Client: How can a small helical binder cover a site where hydrophobic patches lie among amides and charges? The target is a GNAT family N-acetyltransferase from Clostridia.

Target sequence: MKTKYEFRDILPEELDQVIQIEQICFPPNEACSAKSMRERVANAPETFMVAVDKETGKVAGFLNGVATDEAVFRDEFFTDSTLHNPEGKNVMLLGLDVLPEYRHQGLAREIMTQYVEREQKRGRECLYLTCLDNKVEMYKKMDYTDNGISGSAWGGEEWHDMSRKIR

Starting 64-residue minibinder: DLARRAFYRVTQWLKERYEAYRRGRLSPKELEHFREALEFVAELEPELAGLPPDEAVRRAVERL

Modelled complex:
């Protein structure tokens, strides 16, 4: 896995790729808008990890988030990247994307593994996310706890709040 | 090409919701998503920019 992919912070020139990948991976009612994605890359590049295919030099997947001292996920984290505090003790994860042709080889788990290791070195306490019901078991296998139905109404969907202590 | 894949995906989503949009049946939040989707396809196909939403969707669907 690590010999096939480079895991690192996003570069500015990769912005269009992640905007387009987001729209491929999620329907418009769930996807981060192009505007919000531009703001995330501008305001929070250090918590935006890409997996780059070494053979093509193209982004295969990514995991992005914002750091905060808050401990409850809320929908404003999806739309207001100015909430990002680089010194925050927690990270609110906003999107884990893998292009369809890169799926079924463990890449999503590897992106999460690399992200967790980096945020552990940065001294973060917890990671938070919301996910649809059909992803709850996947995140539990990644050591997340299911905290029940979220207050989030993002995209008109019902979400589960998930958390992982990493300190 | 990622741009063509994204355009196709978002245009199909717009097409599925176009009738509800025309009839004023989208909620405020659904309308926000619909407008964001139009903006996205217009960034990929500038000829769609500035068109009324009805015309923009119709032309985007013609490109499928």

Consultant: It has to bury the nonpolar surface without stranding the polar groups. Its first helix lies over the target's Gln20, Ile21 and Ile24, and its second reaches Ile19 and Arg38. Both meet Gln23 and the loop holding Pro28 and Asn29. All structures and outcomes here are computed, not measured. Each variant is compared with the reference, the best design so far.

Client: What does Trp13Ile/His33Leu do to the binder?

Consultant: It underperforms badly in silico, with no reliable binding pose. Binder Trp13 covers target Pro28 and hydrogen-bonds to Asn29, which binder His33 also touches. Aliphatic replacements probably leave that amide without a partner.

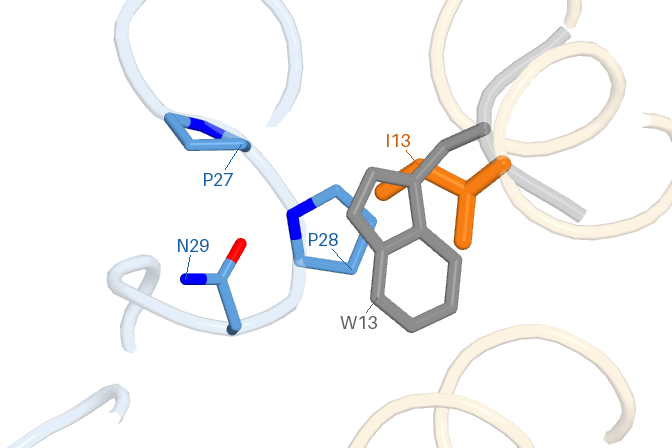
Trp13Ile laid onto the earlier pose near target Pro28 and Asn29, with the old side chain gray, the new orange and the target blue. In every panel, a dashed line is a polar contact in that particular model; the text counts only contacts that most of the models share.

Client: And Ala3Lys/Arg9Asn?

Consultant: This variant outperforms the start in silico and becomes the reference. Both old residues only graze the target. Now Lys3 hydrogen-bonds through its backbone to target Gln20, and Asn9 bonds to the backbone of Gln23. Either could account for the gain.

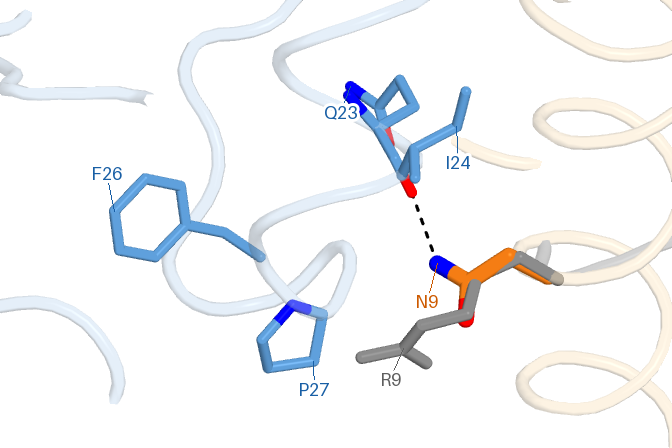
Arg9Asn beside target Gln23, Ile24, Phe26 and Pro27.

Client: What about Leu2Phe/Arg5Tyr/Glu36Asp?

Consultant: It underperforms severely in silico, and its placement is uncertain. Binder Leu2 nestles among target Gln17, Gln20, Ile21, Ile24 and Leu99, where a ring may not fit. Tyrosine also cannot reproduce Arg5's salt bridge to target Glu101. Binder Glu36 has little contact to lose.

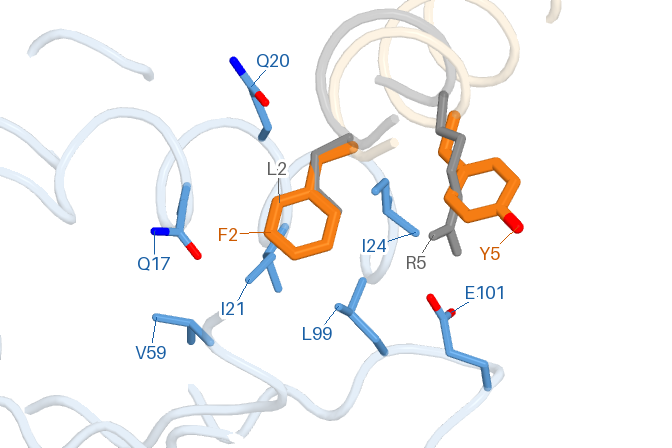
Leu2Phe/Arg5Tyr near target Ile21, Ile24, Leu99 and Glu101.

Client: How does Val10Asn/Phe40Leu fare?

Consultant: In silico it underperforms heavily, finding no dependable pose. Binder Val10 rests on target Gln23 and Pro28, and Phe40 on Ile19 and Gln23. Making one polar and the other smaller plausibly erodes the cover around Gln23.

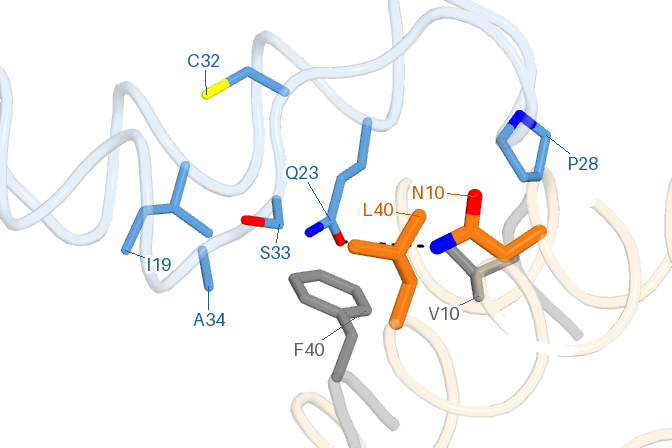
Val10Asn/Phe40Leu around target Ile19, Gln23 and Pro28.

Client: And Leu2Ala/Glu43Ile?

Consultant: The pair underperforms by a wide margin in silico and has no trustworthy pose. Alanine would leave Leu2's niche largely empty, while isoleucine cannot replace binder Glu43's salt bridge to target Arg38.

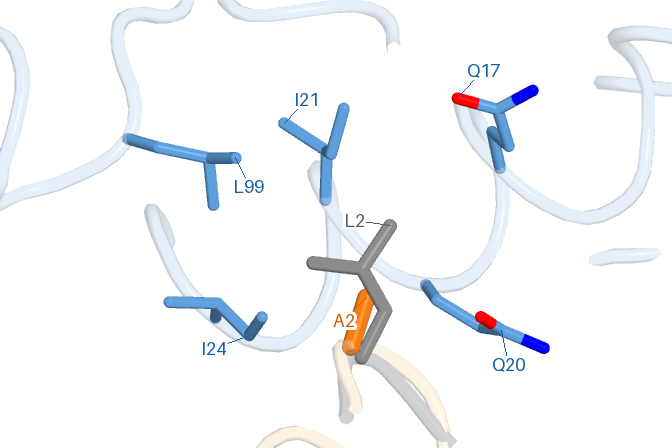
Leu2Ala among target Gln17, Gln20, Ile21, Ile24 and Leu99.

Client: What happens with Val10Ile/Trp13Phe/Glu43Leu?

Consultant: It too underperforms greatly in silico, without a credible pose. The edits enlarge Val10, remove the indole NH that bonds to target Asn29, and take away the charge facing Arg38. Their costs cannot be separated.

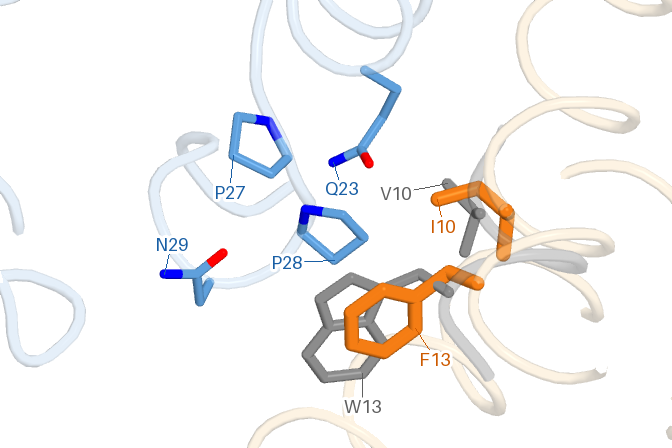
Val10Ile/Trp13Phe beside target Gln23, Pro28 and Asn29.

Client: Trp13Gln/Phe40Trp?

Consultant: That underperforms sharply in silico, with its position on the target unresolved. Glutamine can hydrogen-bond but lacks a broad face for target Pro28, and tryptophan may crowd Ile19 and Gln23.

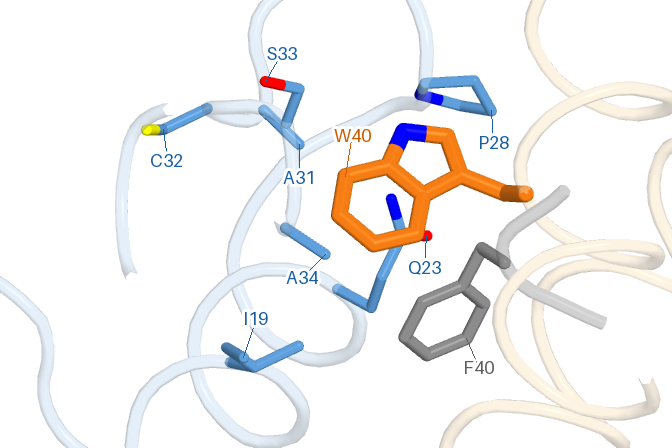
Phe40Trp near target Ile19, Gln23 and Ala34.

Client: What of Asn9His/Trp13Tyr?

Consultant: It underperforms the reference by far in silico. His9 leans on target Ile24 instead of bonding to the backbone, and Tyr13 keeps Pro28 but loses the bond to Asn29. Binder Val10 and Ala37 also leave Pro28, and Leu2 leaves Ile24, suggesting a general loosening.

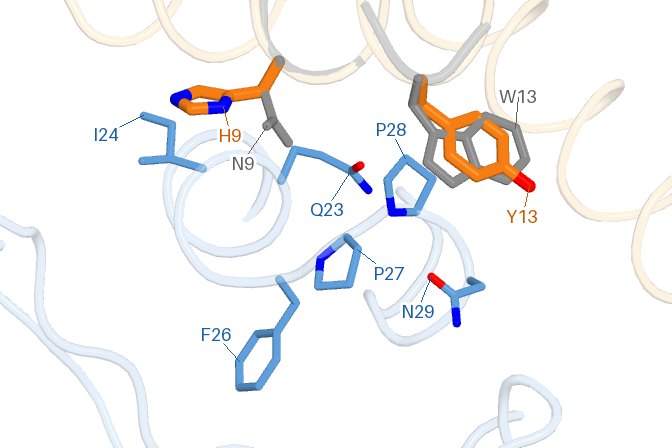
Asn9His/Trp13Tyr along target Gln23, Ile24, Pro28 and Asn29.

Client: And Leu2Ile/Ala37Val?

Consultant: In silico, this one underperforms badly. Ile2 misses target Ile21, perhaps because its branching shortens its reach. Val37 still meets Pro28, but binder Val10 loses that proline and Trp13 its hydrogen bond. New contacts from Lys3 to target Gln20 and Phe40 to Ala34 apparently cannot compensate.

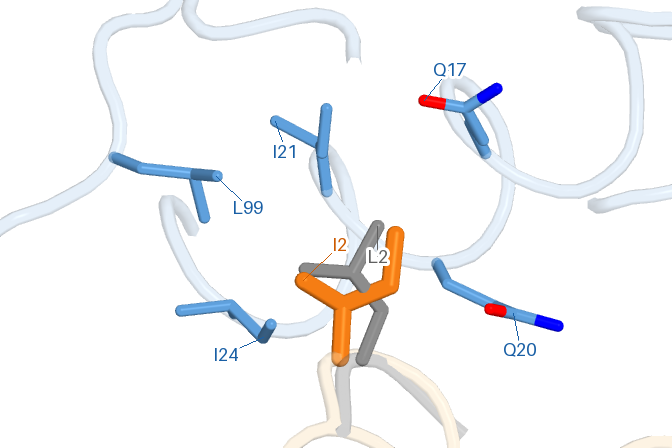
Leu2Ile facing target Gln20, Ile21, Ile24 and Leu99.

Client: How about Lys3Leu/Phe40Val?

Consultant: It underperforms in silico, though less drastically. Leu3 keeps the backbone bond to target Gln20 and adds packing there, but Val40 reaches Gln23 without Ile19. Binder His33 gains target Gly155, while Val10 loses Gln23 and Glu43 its salt bridge. The smaller residue at 40 may support that region poorly.

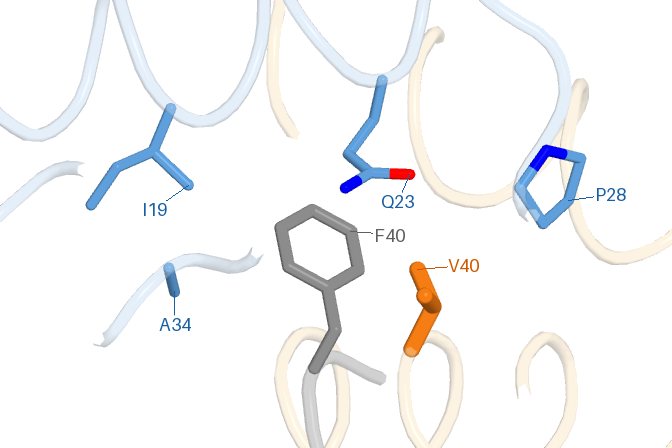
Phe40Val near target Ile19, Gln23 and Ala34.

Client: What does Leu31Ala/His33Lys give?

Consultant: It outperforms the reference in silico and takes its place. Lys33 retains the contact with target Asn29 and extends to Trp154, whose ring could suit lysine's long, positively tipped chain. Binder position 31 has no lasting target contact either way, though an indirect contribution is possible.

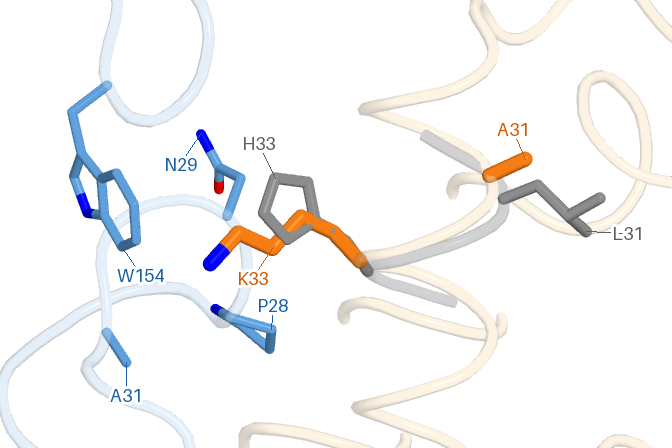
Leu31Ala/His33Lys, with target Pro28, Asn29, Ala31 and Trp154.

Client: And Leu2Ile/Lys3Arg/Asn9His?

Consultant: The set underperforms heavily in silico. Ile2 loses target Ile21 and Leu99. His9 merely rests on Ile24, whose backbone Asn9 bonds to in this reference. Arg3 engages Gln20 more closely than Lys3, seemingly too little to offset those losses.

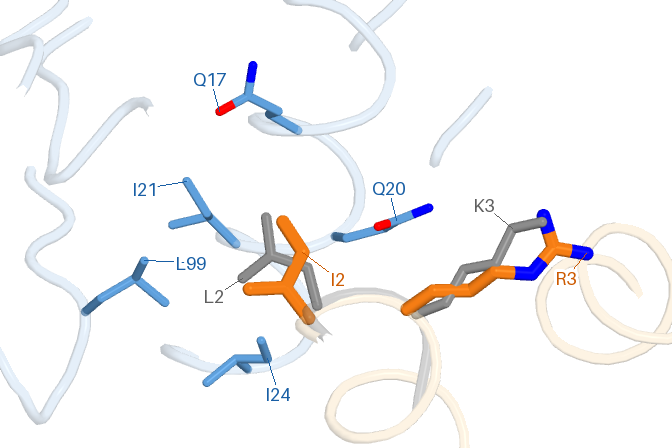
Leu2Ile/Lys3Arg beside target Gln20, Ile21, Ile24 and Leu99.

Client: What about Arg5Thr/Phe40Arg/Leu44Phe?

Consultant: It underperforms severely in silico, and the binder shifts. Thr5 keeps target Ile24 but forfeits the Glu101 salt bridge. Arg40 abandons Ile19 and bonds to the backbones of Pro28 and Ala31, while Phe44 meets Gln23. Binder Trp13 loses Asn29 and Val10 loses Gln23, so the new bonds seem to come at the expense of the existing fit.

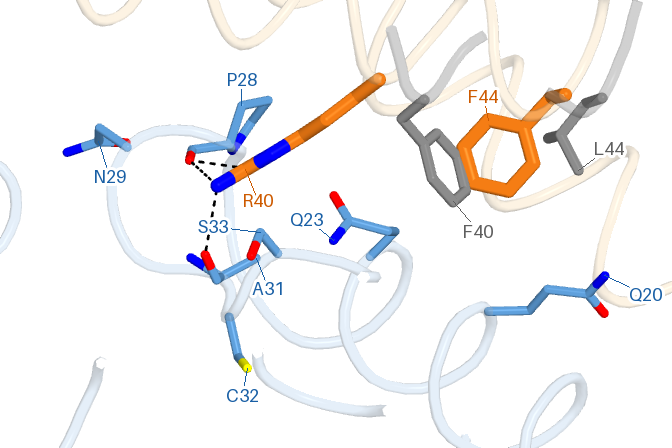
Phe40Arg/Leu44Phe near target Gln23, Pro28 and Ala31.

Client: And Lys29Arg/Glu36Gln/Ala37Gln?

Consultant: This variant outperforms in silico and is the new reference. Gln37 keeps alanine's contact with target Pro28 and adds hydrogen bonds to its backbone and to Gln23. Gln36 settles against Ser33, Arg29 brushes Ala153, and binder Lys33 bonds to the backbone of target Ala31. These gains plausibly outweigh Val10's lost Pro28 contact and Trp13's lost hydrogen bond, though no edit is isolated.

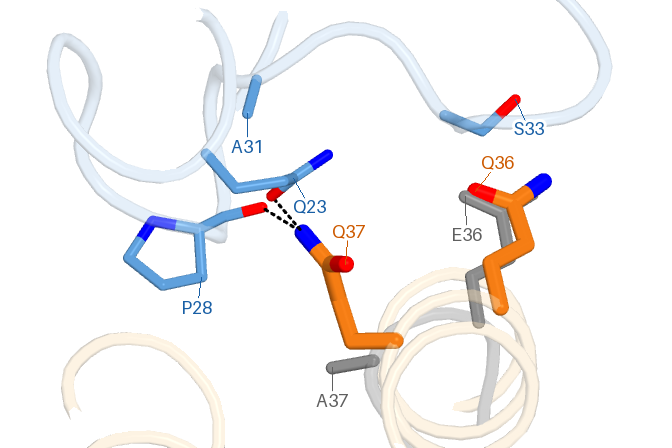
Glu36Gln/Ala37Gln beside target Gln23, Pro28, Ala31 and Ser33.

Client: How does Arg29Asn/Leu44Phe do?

Consultant: It underperforms greatly in silico. Binder Asn29 gives up a faint touch on target Ala153, while Phe44 spreads over Asp16, Ile19 and Gln20, where leucine only skims Gln20. The contacts don't explain so large a drop.

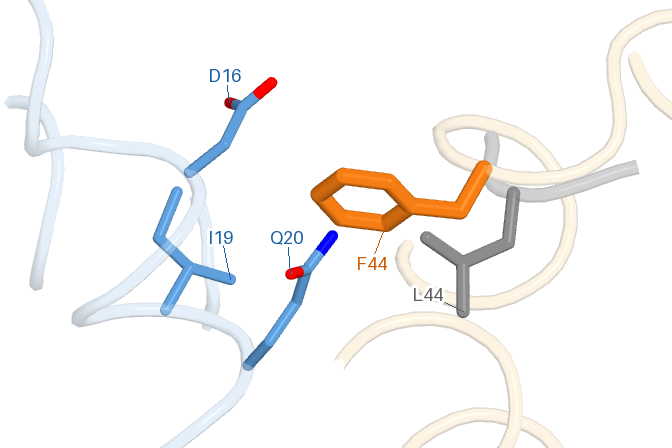
Leu44Phe against target Asp16, Ile19 and Gln20.

Client: And Leu2Gln/Leu44Phe?

Consultant: In silico it underperforms by a long way. Phe44 makes those same contacts, and Gln2 retains only target Ile24 of leucine's partners. An amide probably suits that largely hydrophobic niche poorly, but Phe44 may share the blame.

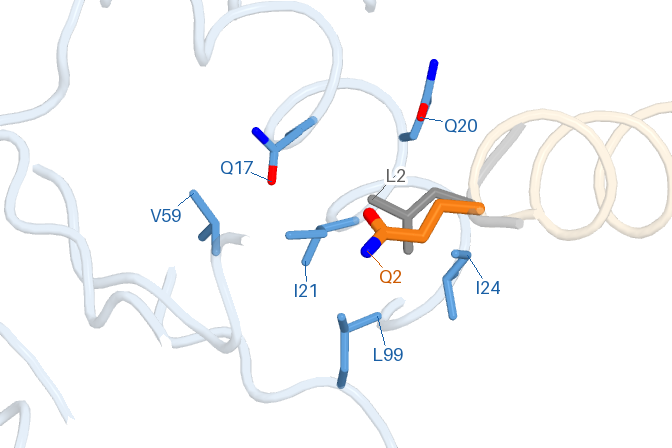
Leu2Gln near target Ile21, Ile24 and Leu99.

Client: What happens with Leu2Ile/Phe40Leu/Glu43Asn?

Consultant: It underperforms sharply in silico. Ile2 again misses target Ile21, neutral Asn43 makes no salt bridge to Arg38, and binder Gln37 loses its bond to Pro28. Leu40 keeps Ile19 and Gln23 and adds Ala34, and binder Lys3 and Leu44 close on Gln20, apparently without repaying the losses.

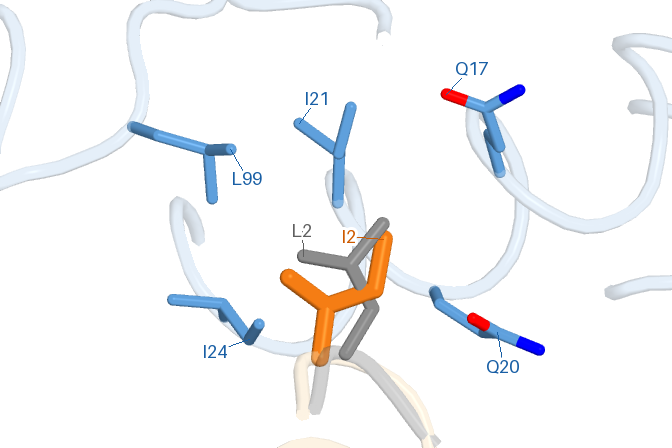
Leu2Ile among target Gln17, Gln20, Ile21, Ile24 and Leu99.

Client: Phe40Lys/Glu43Ser?

Consultant: That pair underperforms badly in silico, leaving no reliable pose. It replaces the ring on target Ile19 with a positive charge and removes Arg38's acidic partner, both plausibly costly.

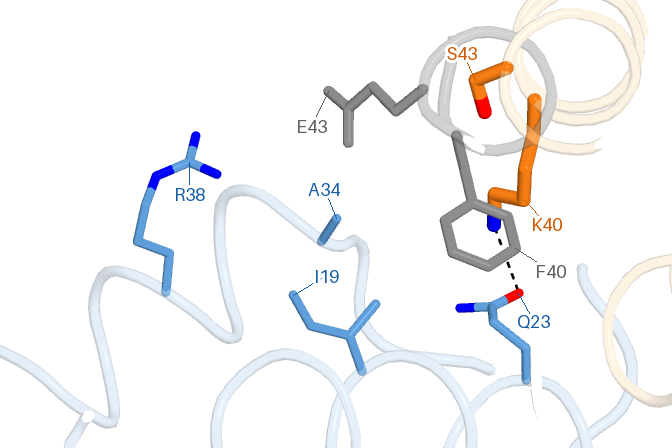
Phe40Lys/Glu43Ser near target Ile19, Gln23 and Arg38.

Client: And Ala56Val/Arg63Leu?

Consultant: It roughly matches the reference in silico, so the reference stays. Both positions lie in the binder's third helix, with no persistent target contact before or after. Binder Lys33 picks up target Pro28, to no evident benefit.

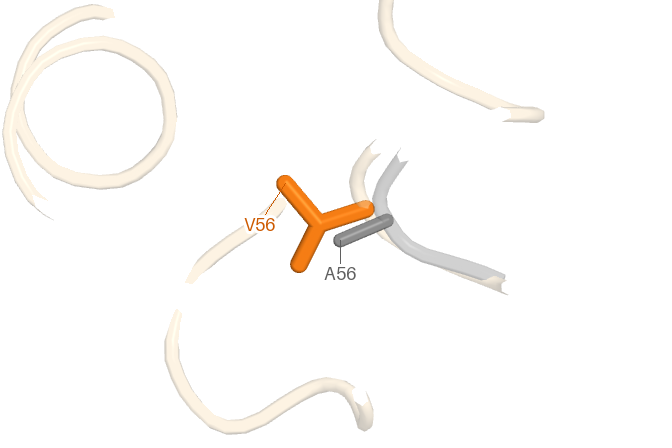
Ala56Val, with no target residue close enough to draw.

Client: Which design comes out best?

Consultant: The one carrying Ala3Lys/Arg9Asn/Lys29Arg/Leu31Ala/His33Lys/Glu36Gln/Ala37Gln. It far outperforms the start in silico, with a confidently predicted interface.

Final sequence: DLKRRAFYNVTQWLKERYEAYRRGRLSPREAEKFRQQLEFVAELEPELAGLPPDEAVRRAVERL

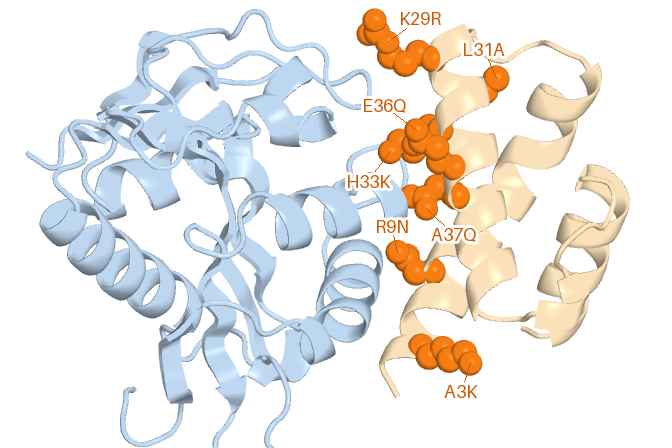
The whole final complex, with the target pale blue, the binder pale orange and side chains that differ from the start as orange spheres.

Client: So what does this target want from a binder?

Consultant: The predictions favor keeping the hydrophobic anchors: Leu2 reaching target Ile21, Ile24 and Leu99, Val10 on Gln23, Trp13 over Pro28 and Asn29, and Phe40 against Ile19 and Gln23. They also favor opposite charges, with binder Arg5 facing target Glu101 and Glu43 facing Arg38.

Around those anchors, they favor polar side chains: Asn9 and Gln37 bonding to the target's Gln23 to Pro28 stretch, Lys33 reaching Asn29 and the Ala31 backbone, and Gln36 against Ser33. Binder position 3 bonds to Gln20 through its backbone, which several side chains allow.

They disfavor variants that reshape the anchors, even conservatively, remove either salt bridge, or put histidine at 9 or phenylalanine at 44. Because the edits come in groups, each single preference remains an inference.